Mutations in a minibinder against a HEAT repeat protein

The target was a HEAT repeat domain-containing protein from Cyanophyceae.

Target sequence: MTETKYYQQDTDLWHQLIDREKAYLEIRQNFLNSCQSKVELIRKALQNPTERGAALQILNYLTLEERQSLFDELIKLASVGHSDIELVHSAILSFDKIWLLDNIENHAESLLKKGTDEEYRRLLELYIQIDDGLTQRLVMKALQQKDPEIQEAGEDFENYLKTKRENLM

Starting binder sequence: MRRRRGREMTDKEYLRLLAAFRKFARKHGIGNEEIYSFFRSAVRRLFAEYLRFGGFFDEYAASLSDEDVAELFREWRRRR

The two are predicted to dock like this:
């Protein structure tokens, strides 16, 4: 094939991508406007690894109240490792900081009570992006647990906060 | 030089790499003072290896052997 033929094929692929994006945007808007159970469908999709990424991206187009009603599911997803965890962090960090500070600890309580060092580390990774005082409170909670792996999570994040405060990073 | 090699390590990536080294530290009885000092001196090299492995942390962590980490630790102790 000549270079000209490859260039034409690449241009056609680009135009197909653009056309599919336009079709997706139209269908997305119809879903948002017309689906009466959209919040519950999105909640179910958040629980399904194959649909989770799409569900996380569509959250941006929900009302504040609709997004808040899904916050329990977002915190649950932030508490364990998976391939979409950065999308979960982005969705949570899109909330108002004051609202997060007022609400996040209540939603995390049951996850930490039943959790392992994984839940502590994953939520600490989220908390360092929100507020140092919030993070310090979870560090103190981790240090008070009897599980040595949870204590290690607390130690690591306490060291992180100390290093950050002293500008040693 | 850093710009030619890609992006800077995020705080989350730093803390995830440290968590992986905690398993090594437990097996060998290494305390906090040593592990944080060792990790700070080694982290740039480890991050470069992580990025070359495709930036997929779980796959990178699974590829590390105890011998690989032990050699890094012995090199660090010799240079102190």
């Amino acid at each position: 094939m000549t270079e000209t033929k490859y260039y034409q094929q690449d241009t056609d692929l680009w135009h197909q991508l653009i056309d599919r994006e336009k079709a997706y945007l139209e269908i997305r808007q119809n879903f948002l406007n017309s689906c009466q159970s959209k919040v519950e469908l999105i909640r179910k999709a958040l629980q399904n690894p194959t649909e989770r990424g799409a569900a996380l991206q569509i959250l941006n187009y929900l009302t504040l109240e609709e997004r808040q009603s899904l916050f329990d599911e977002l915190i649950k997803l932030a508490s364990v490792g998976h391939s979409d965890i950065e999308l979960v962090h982005s969705a949570i960090l899109s909330f108002d900081k004051i609202w997060l500070l007022d609400n996040i600890e209540n939603h995390a309580e049951s996850l930490l009570k039943k959790g392992t060092d994984e839940e502590y580390r994953r939520l600490l990774e989220l908390y360092i992006q929100i507020d140092d005082g919030l993070t310090q409170r979870l560090v103190m909670k981790a240090l008070q647990q009897k599980d040595p792996e949870i204590q290690e999570a607390g130690e690591d994040f306490e060291n992180y906060l100390k290093t950050k405060r002293e500008n040693l990073m | 030089m850093r710009r030619r090699r890609g992006r800077e390590m995020t705080d989350k990536e730093y803390l995830r790499l440290l968590a992986a080294f905690r398993k090594f530290a437990r097996k060998h009885g290494i305390g906090n003072e040593e592990i944080y000092s060792f990790f700070r001196s080694a982290v740039r090299r480890l991050f470069a290896e992580y990025l070359r492995f495709g930036g997929f942390f779980d796959e990178y962590a699974a590829s590390l052997s105890d011998e690989d980490v032990a050699e890094l630790f012995r090199e660090w102790r010799r240079r102190r």

Every structure here was predicted, and binding was inferred from those models, never measured.

The first variant, D11A/R22M, was predicted to bind more weakly than the starting baseline. In the binder's first helix, A11 still lay against target Y160 but lost the hydrogen bond to it, and neutral M22 gave up the salt bridges to target E155 and D156. The binder also shifted on the target, and either loss could have contributed.

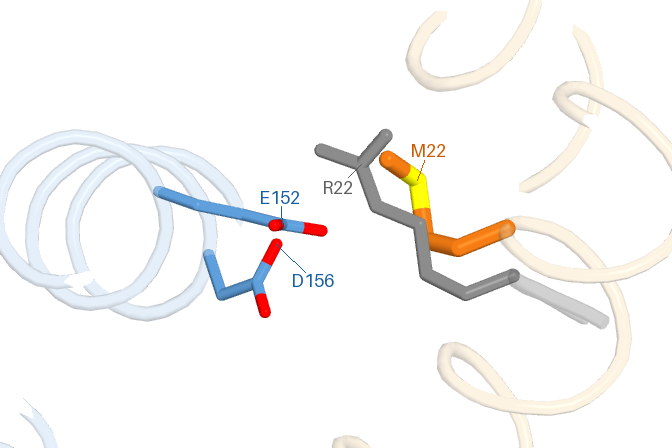
R22M near target E152 and D156, with the old binder laid onto the new pose, the old side chain gray, the new one orange and target residues blue. Each close-up shows one of several predicted models, with close polar atoms joined by dashes; some don't hold up in repeat predictions, and the text doesn't count them.

R22E/R26K was predicted to be very harmful. The two arginines had formed salt bridges across an acidic patch made of target E149, E152, E155 and D156. The variant could not be placed reliably, perhaps because a glutamate at position 22 would be repelled there.

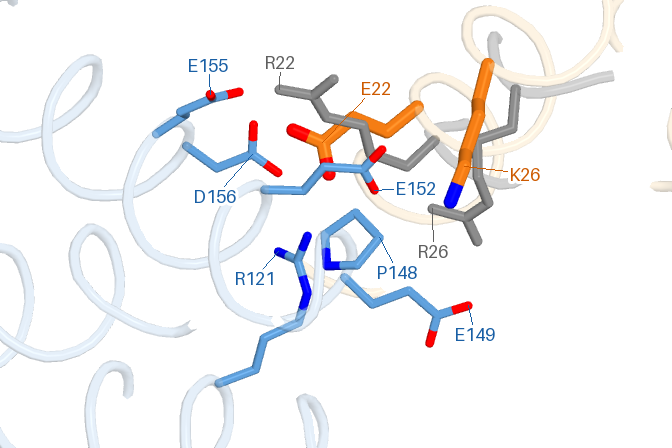
R22E/R26K laid onto the earlier pose, with target R121, E149, E152, E155 and D156.

K12H/R22F was predicted to bind far more weakly, and its position on the target was also uncertain. Binder K12 had paired with target E86 and hydrogen-bonded to H89. Both mutations shed positive charge, and phenylalanine seemed poorly suited to the acidic partners of binder R22.

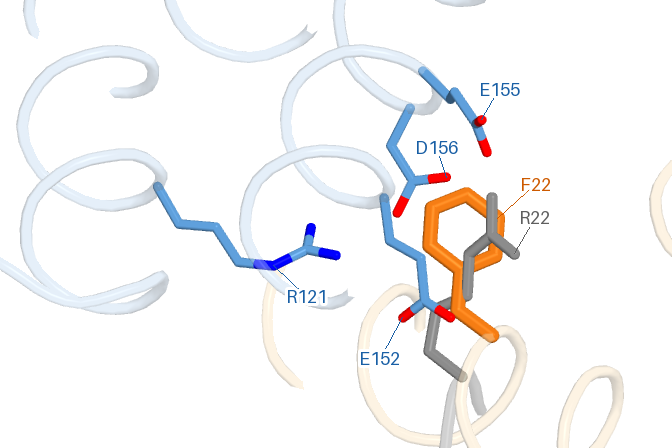
R22F laid onto the earlier pose, with target R121, E152, E155 and D156.

L18N alone was predicted to be very harmful. The first-helix leucine had rested against target D156, and with asparagine no dependable binding arrangement emerged. That contact hardly explained so large an effect, though asparagine's lower helix propensity may have played a part.

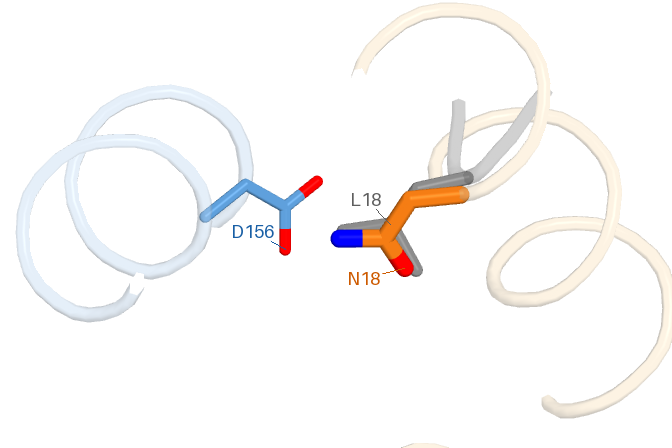
L18N beside target D156.

R22N/Y36Q was predicted to weaken binding. Binder N22 hydrogen-bonded to target D156 but could form no salt bridges. On the binder's second helix, Y36 had hydrogen-bonded to the target's D156 side chain and the backbone of E155 and D156, whereas Q36 only grazed target N159. The smaller amides apparently could not replace this network.

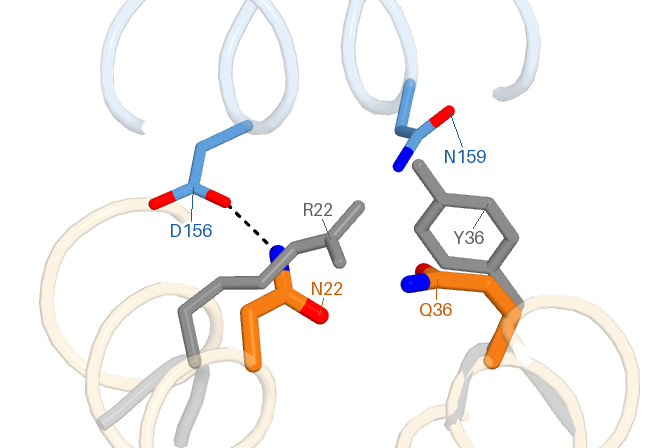
R22N/Y36Q near target D156 and N159, with the old binder laid onto the new pose.

K12V/D58E was predicted to bind more tightly and became the baseline. Binder V12 stayed against target E125 and Q129 while letting go of E86 and H89, and E58, on the third helix, had no consistent partner. Binder D11 gained contact with target I128 and a salt bridge to K164, and binder Y14 met target Y160. These gains may have outweighed the losses, which included salt bridges to target E86 and E155, but neither mutation could be credited alone.

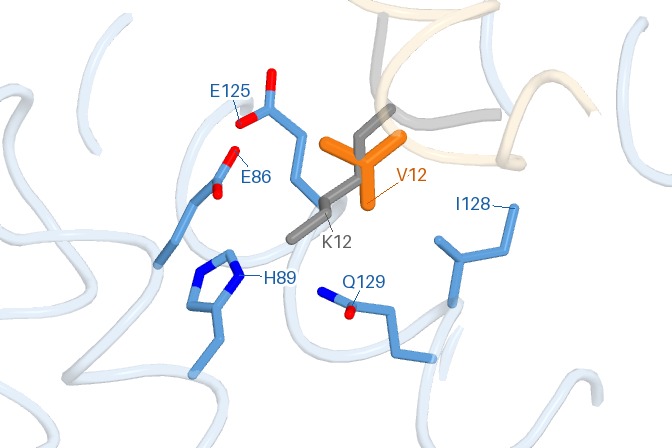
K12V among target E86, H89, E125, I128 and Q129.

Against this baseline, L15E/N32H was predicted to bind much more weakly, and it gave no trustworthy pose. Binder L15 had nestled against target F157 and Y160, while binder N32 had hydrogen-bonded to target E155. Pressing a charge against those aromatic rings was a plausible cost, as was disturbing the hydrogen bond.

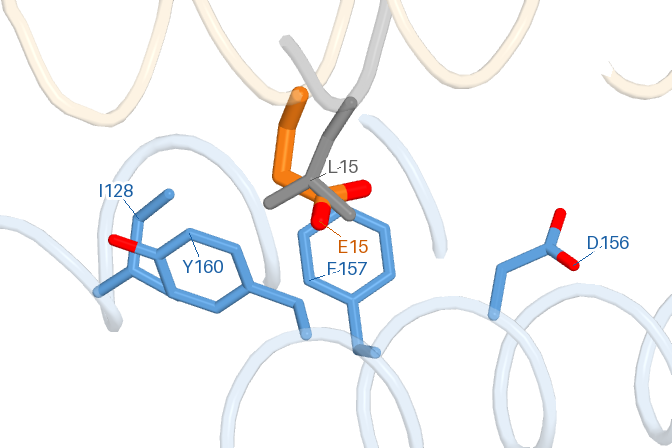
L15E with target I128, D156, F157 and Y160.

L15M/R26L was predicted to be harmless but no improvement, so the baseline stood. Flexible, nonpolar M15 kept the contacts with target F157 and Y160 and reached D156, while L26 lost the salt bridge to target E152. Either that bridge mattered little or gains elsewhere offset it.

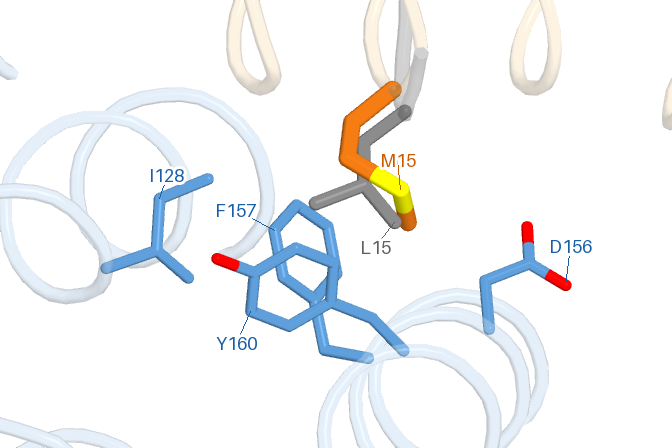
L15M with target I128, D156, F157 and Y160.

Much weaker binding was predicted for R16E/L18T. Reversing the charge at binder position 16 made a salt bridge to target R122, but turned the bridge to target E125 into a meeting of like charges. Binder T18 still touched target D156, though threonine is more polar than leucine and less suited to a helix. Either change could have been responsible.

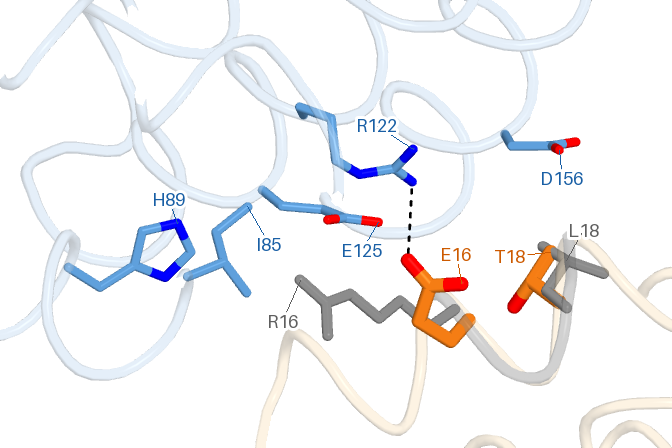
R16E/L18T with target I85, H89, R122, E125 and D156.

R16Y was predicted to be harmful. The tyrosine only brushed target R122 and E125. This suggested that the arginine's salt bridge and close fit with E125 were worth more than relief from the nearby positive charge of R122.

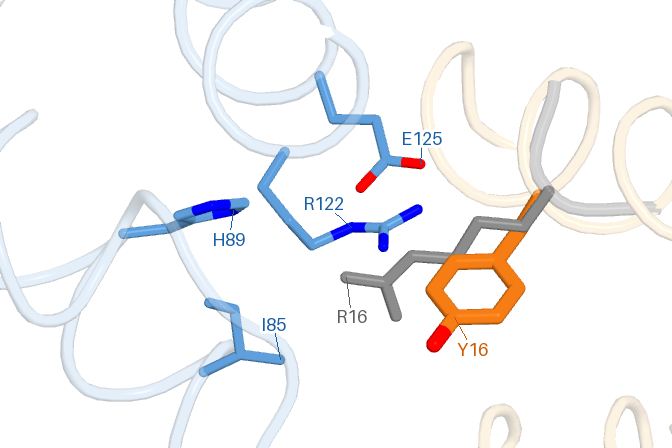
R16Y with target I85, H89, R122 and E125.

L15F/A20V was predicted to bind far more weakly. Binder F15 still met target F157 and Y160, and position 20 made no lasting contact before or after. However, binder V12 came away from target E125 and Q129, and binder D11 lost its bridge to target K164, as if the bulky ring had unseated that end of the helix.

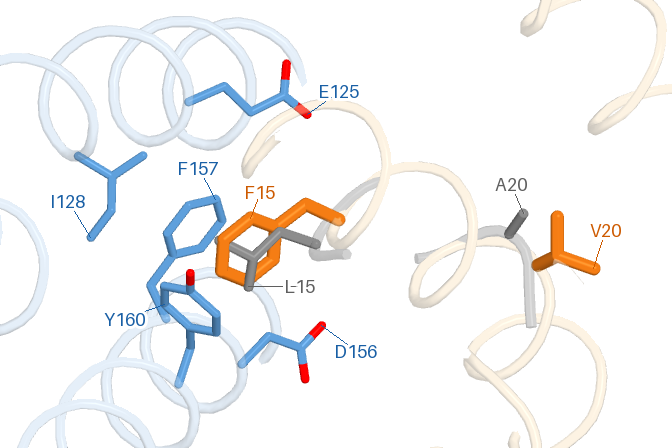
L15F/A20V with target E125, I128, D156, F157 and Y160.

L15I/A20V was predicted to be helpful, and both mutations entered the baseline. Binder I15 lay against target F157 and Y160 just as leucine had, and V20 had no regular partner, so the contacts did not explain the gain. Because the previous variant shared A20V, isoleucine was clearly favored over phenylalanine, but its advantage over leucine was not isolated.

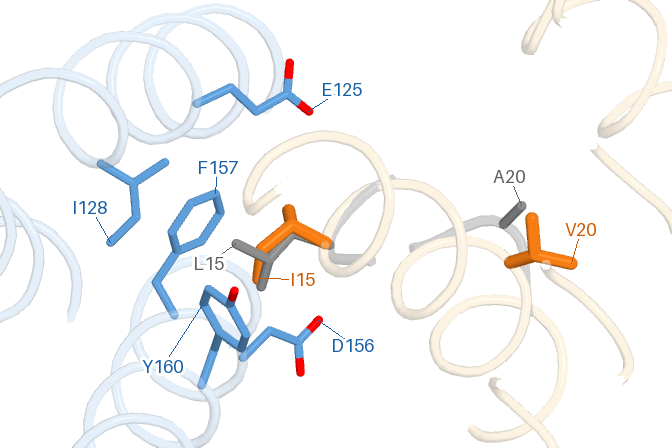
L15I/A20V with target E125, I128, D156, F157 and Y160.

Y14R/L18R was predicted to be very harmful and left the binder without a reliable placement. Binder Y14 had leaned on target Y160, and binder L18 on target D156. Long, charged side chains probably suited this packing poorly, even with an acidic partner nearby.

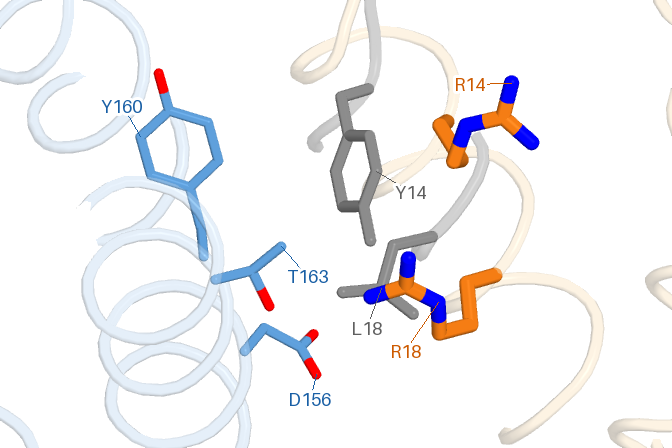
Y14R/L18R with target D156, Y160 and T163.

I35L was predicted to tighten binding and was carried forward. This second-helix position went from no persistent contact to a faint one with target D156. Elsewhere, binder D11 traded target I128 and K164 for M169, binder Y14 left target Y160, and binder V12 and R16 settled against target I128 and R122, respectively. The benefit may have been indirect, through how the binder's helices fitted together.

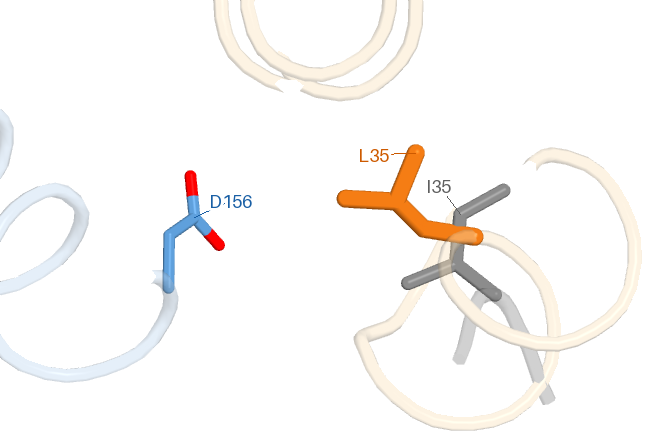
I35L beside target D156.

For Y14M/Y36D, the prediction was much weaker binding. Binder position 14 moved from target M169 to Y160 as the pose shifted. The short D36 lost the tyrosine's hydrogen bonds to target E155 and D156 and scarcely reached N159 and T163. Its negative charge was probably also unwelcome near that acidic patch.

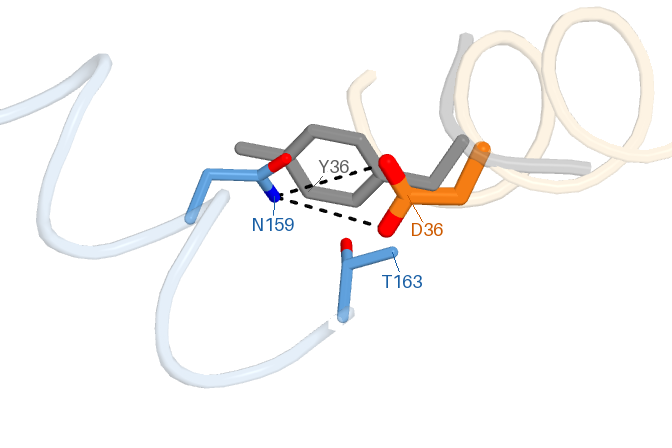
Y36D near target N159 and T163, with the old binder laid onto the new pose.

I15S was predicted to bind more weakly. In the baseline, the isoleucine spanned target E125, F157 and Y160, whereas serine reached only F157. A small polar side chain seemed unable to cover this largely aromatic surface.

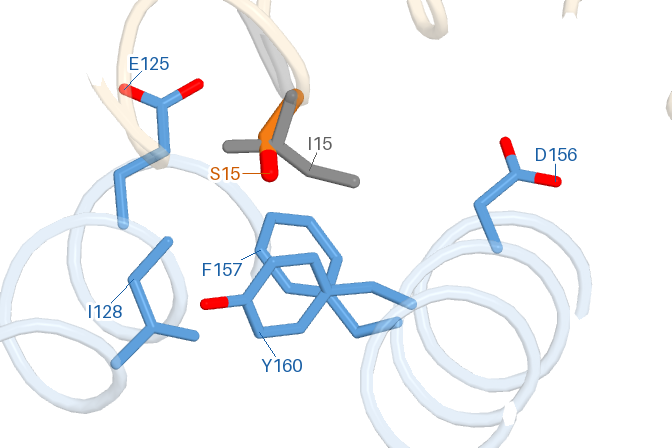
I15S with target E125, I128, D156, F157 and Y160.

L18Y/Y36R was predicted to be very harmful. Binder Y18 kept the contact with target D156, but R36 lost the hydrogen bonds to target E155 and D156 and merely skimmed N159. Positive charge apparently did not substitute for the tyrosine's fit, although extra bulk at position 18 may also have hurt.

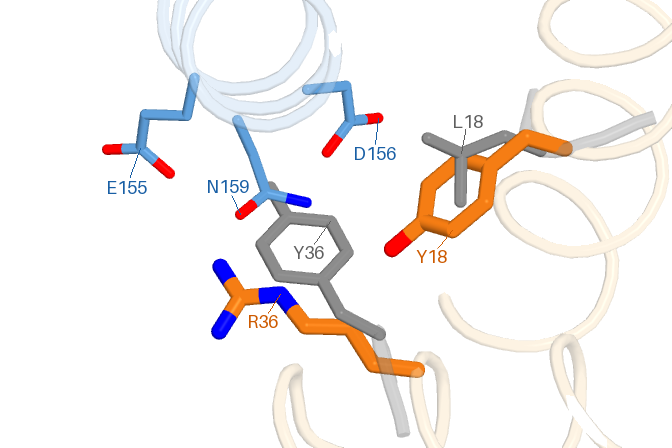
L18Y/Y36R with target E155, D156 and N159.

The best design overall carried K12V/L15I/A20V/I35L/D58E. It had a confidently modelled interface and was predicted to bind far more tightly than the start.

Final binder sequence: MRRRRGREMTDVEYIRLLAVFRKFARKHGIGNEELYSFFRSAVRRLFAEYLRFGGFFEEYAASLSDEDVAELFREWRRRR

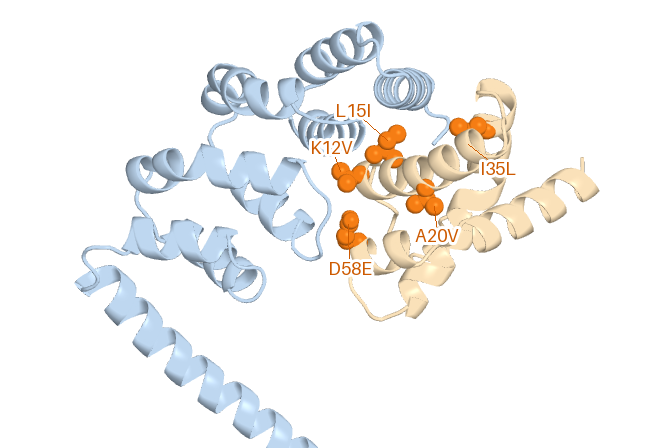
The whole final complex, with the target pale blue, the binder pale orange and side chains that differ from the start as orange spheres.

Against this target, the predictions favored a first helix that combined nonpolar packing with well-placed arginines. Binder position 15 did best with a medium-sized hydrophobic side chain, isoleucine in the best design, against target F157 and Y160. Leucine was preferred at position 18, against target D156. Binder R16 paired with target E125 and binder R22 with target D156, and every variant replacing either fared worse, though R22 was never changed alone. Binder R26, which bridged to target E149 and E152, appeared more dispensable. Near the start of the helix, binder D11 hydrogen-bonded to target Y160, V12 fitted against target I128 and Q129, and Y14 met target M169.

On the binder's second helix, the predictions favored leucine at 35 and keeping the hydrogen bonds from Y36 to target E155 and D156 and from N32 to E155, although those two residues were only changed alongside others. On the third, binder E58 ended up paired with target R122. The changes to avoid, several judged only in pairs, were aromatic, charged or small polar side chains at 15, polar or bulky ones at 18, loss of positive charge at 16 or 22, and loss of the tyrosine at 36.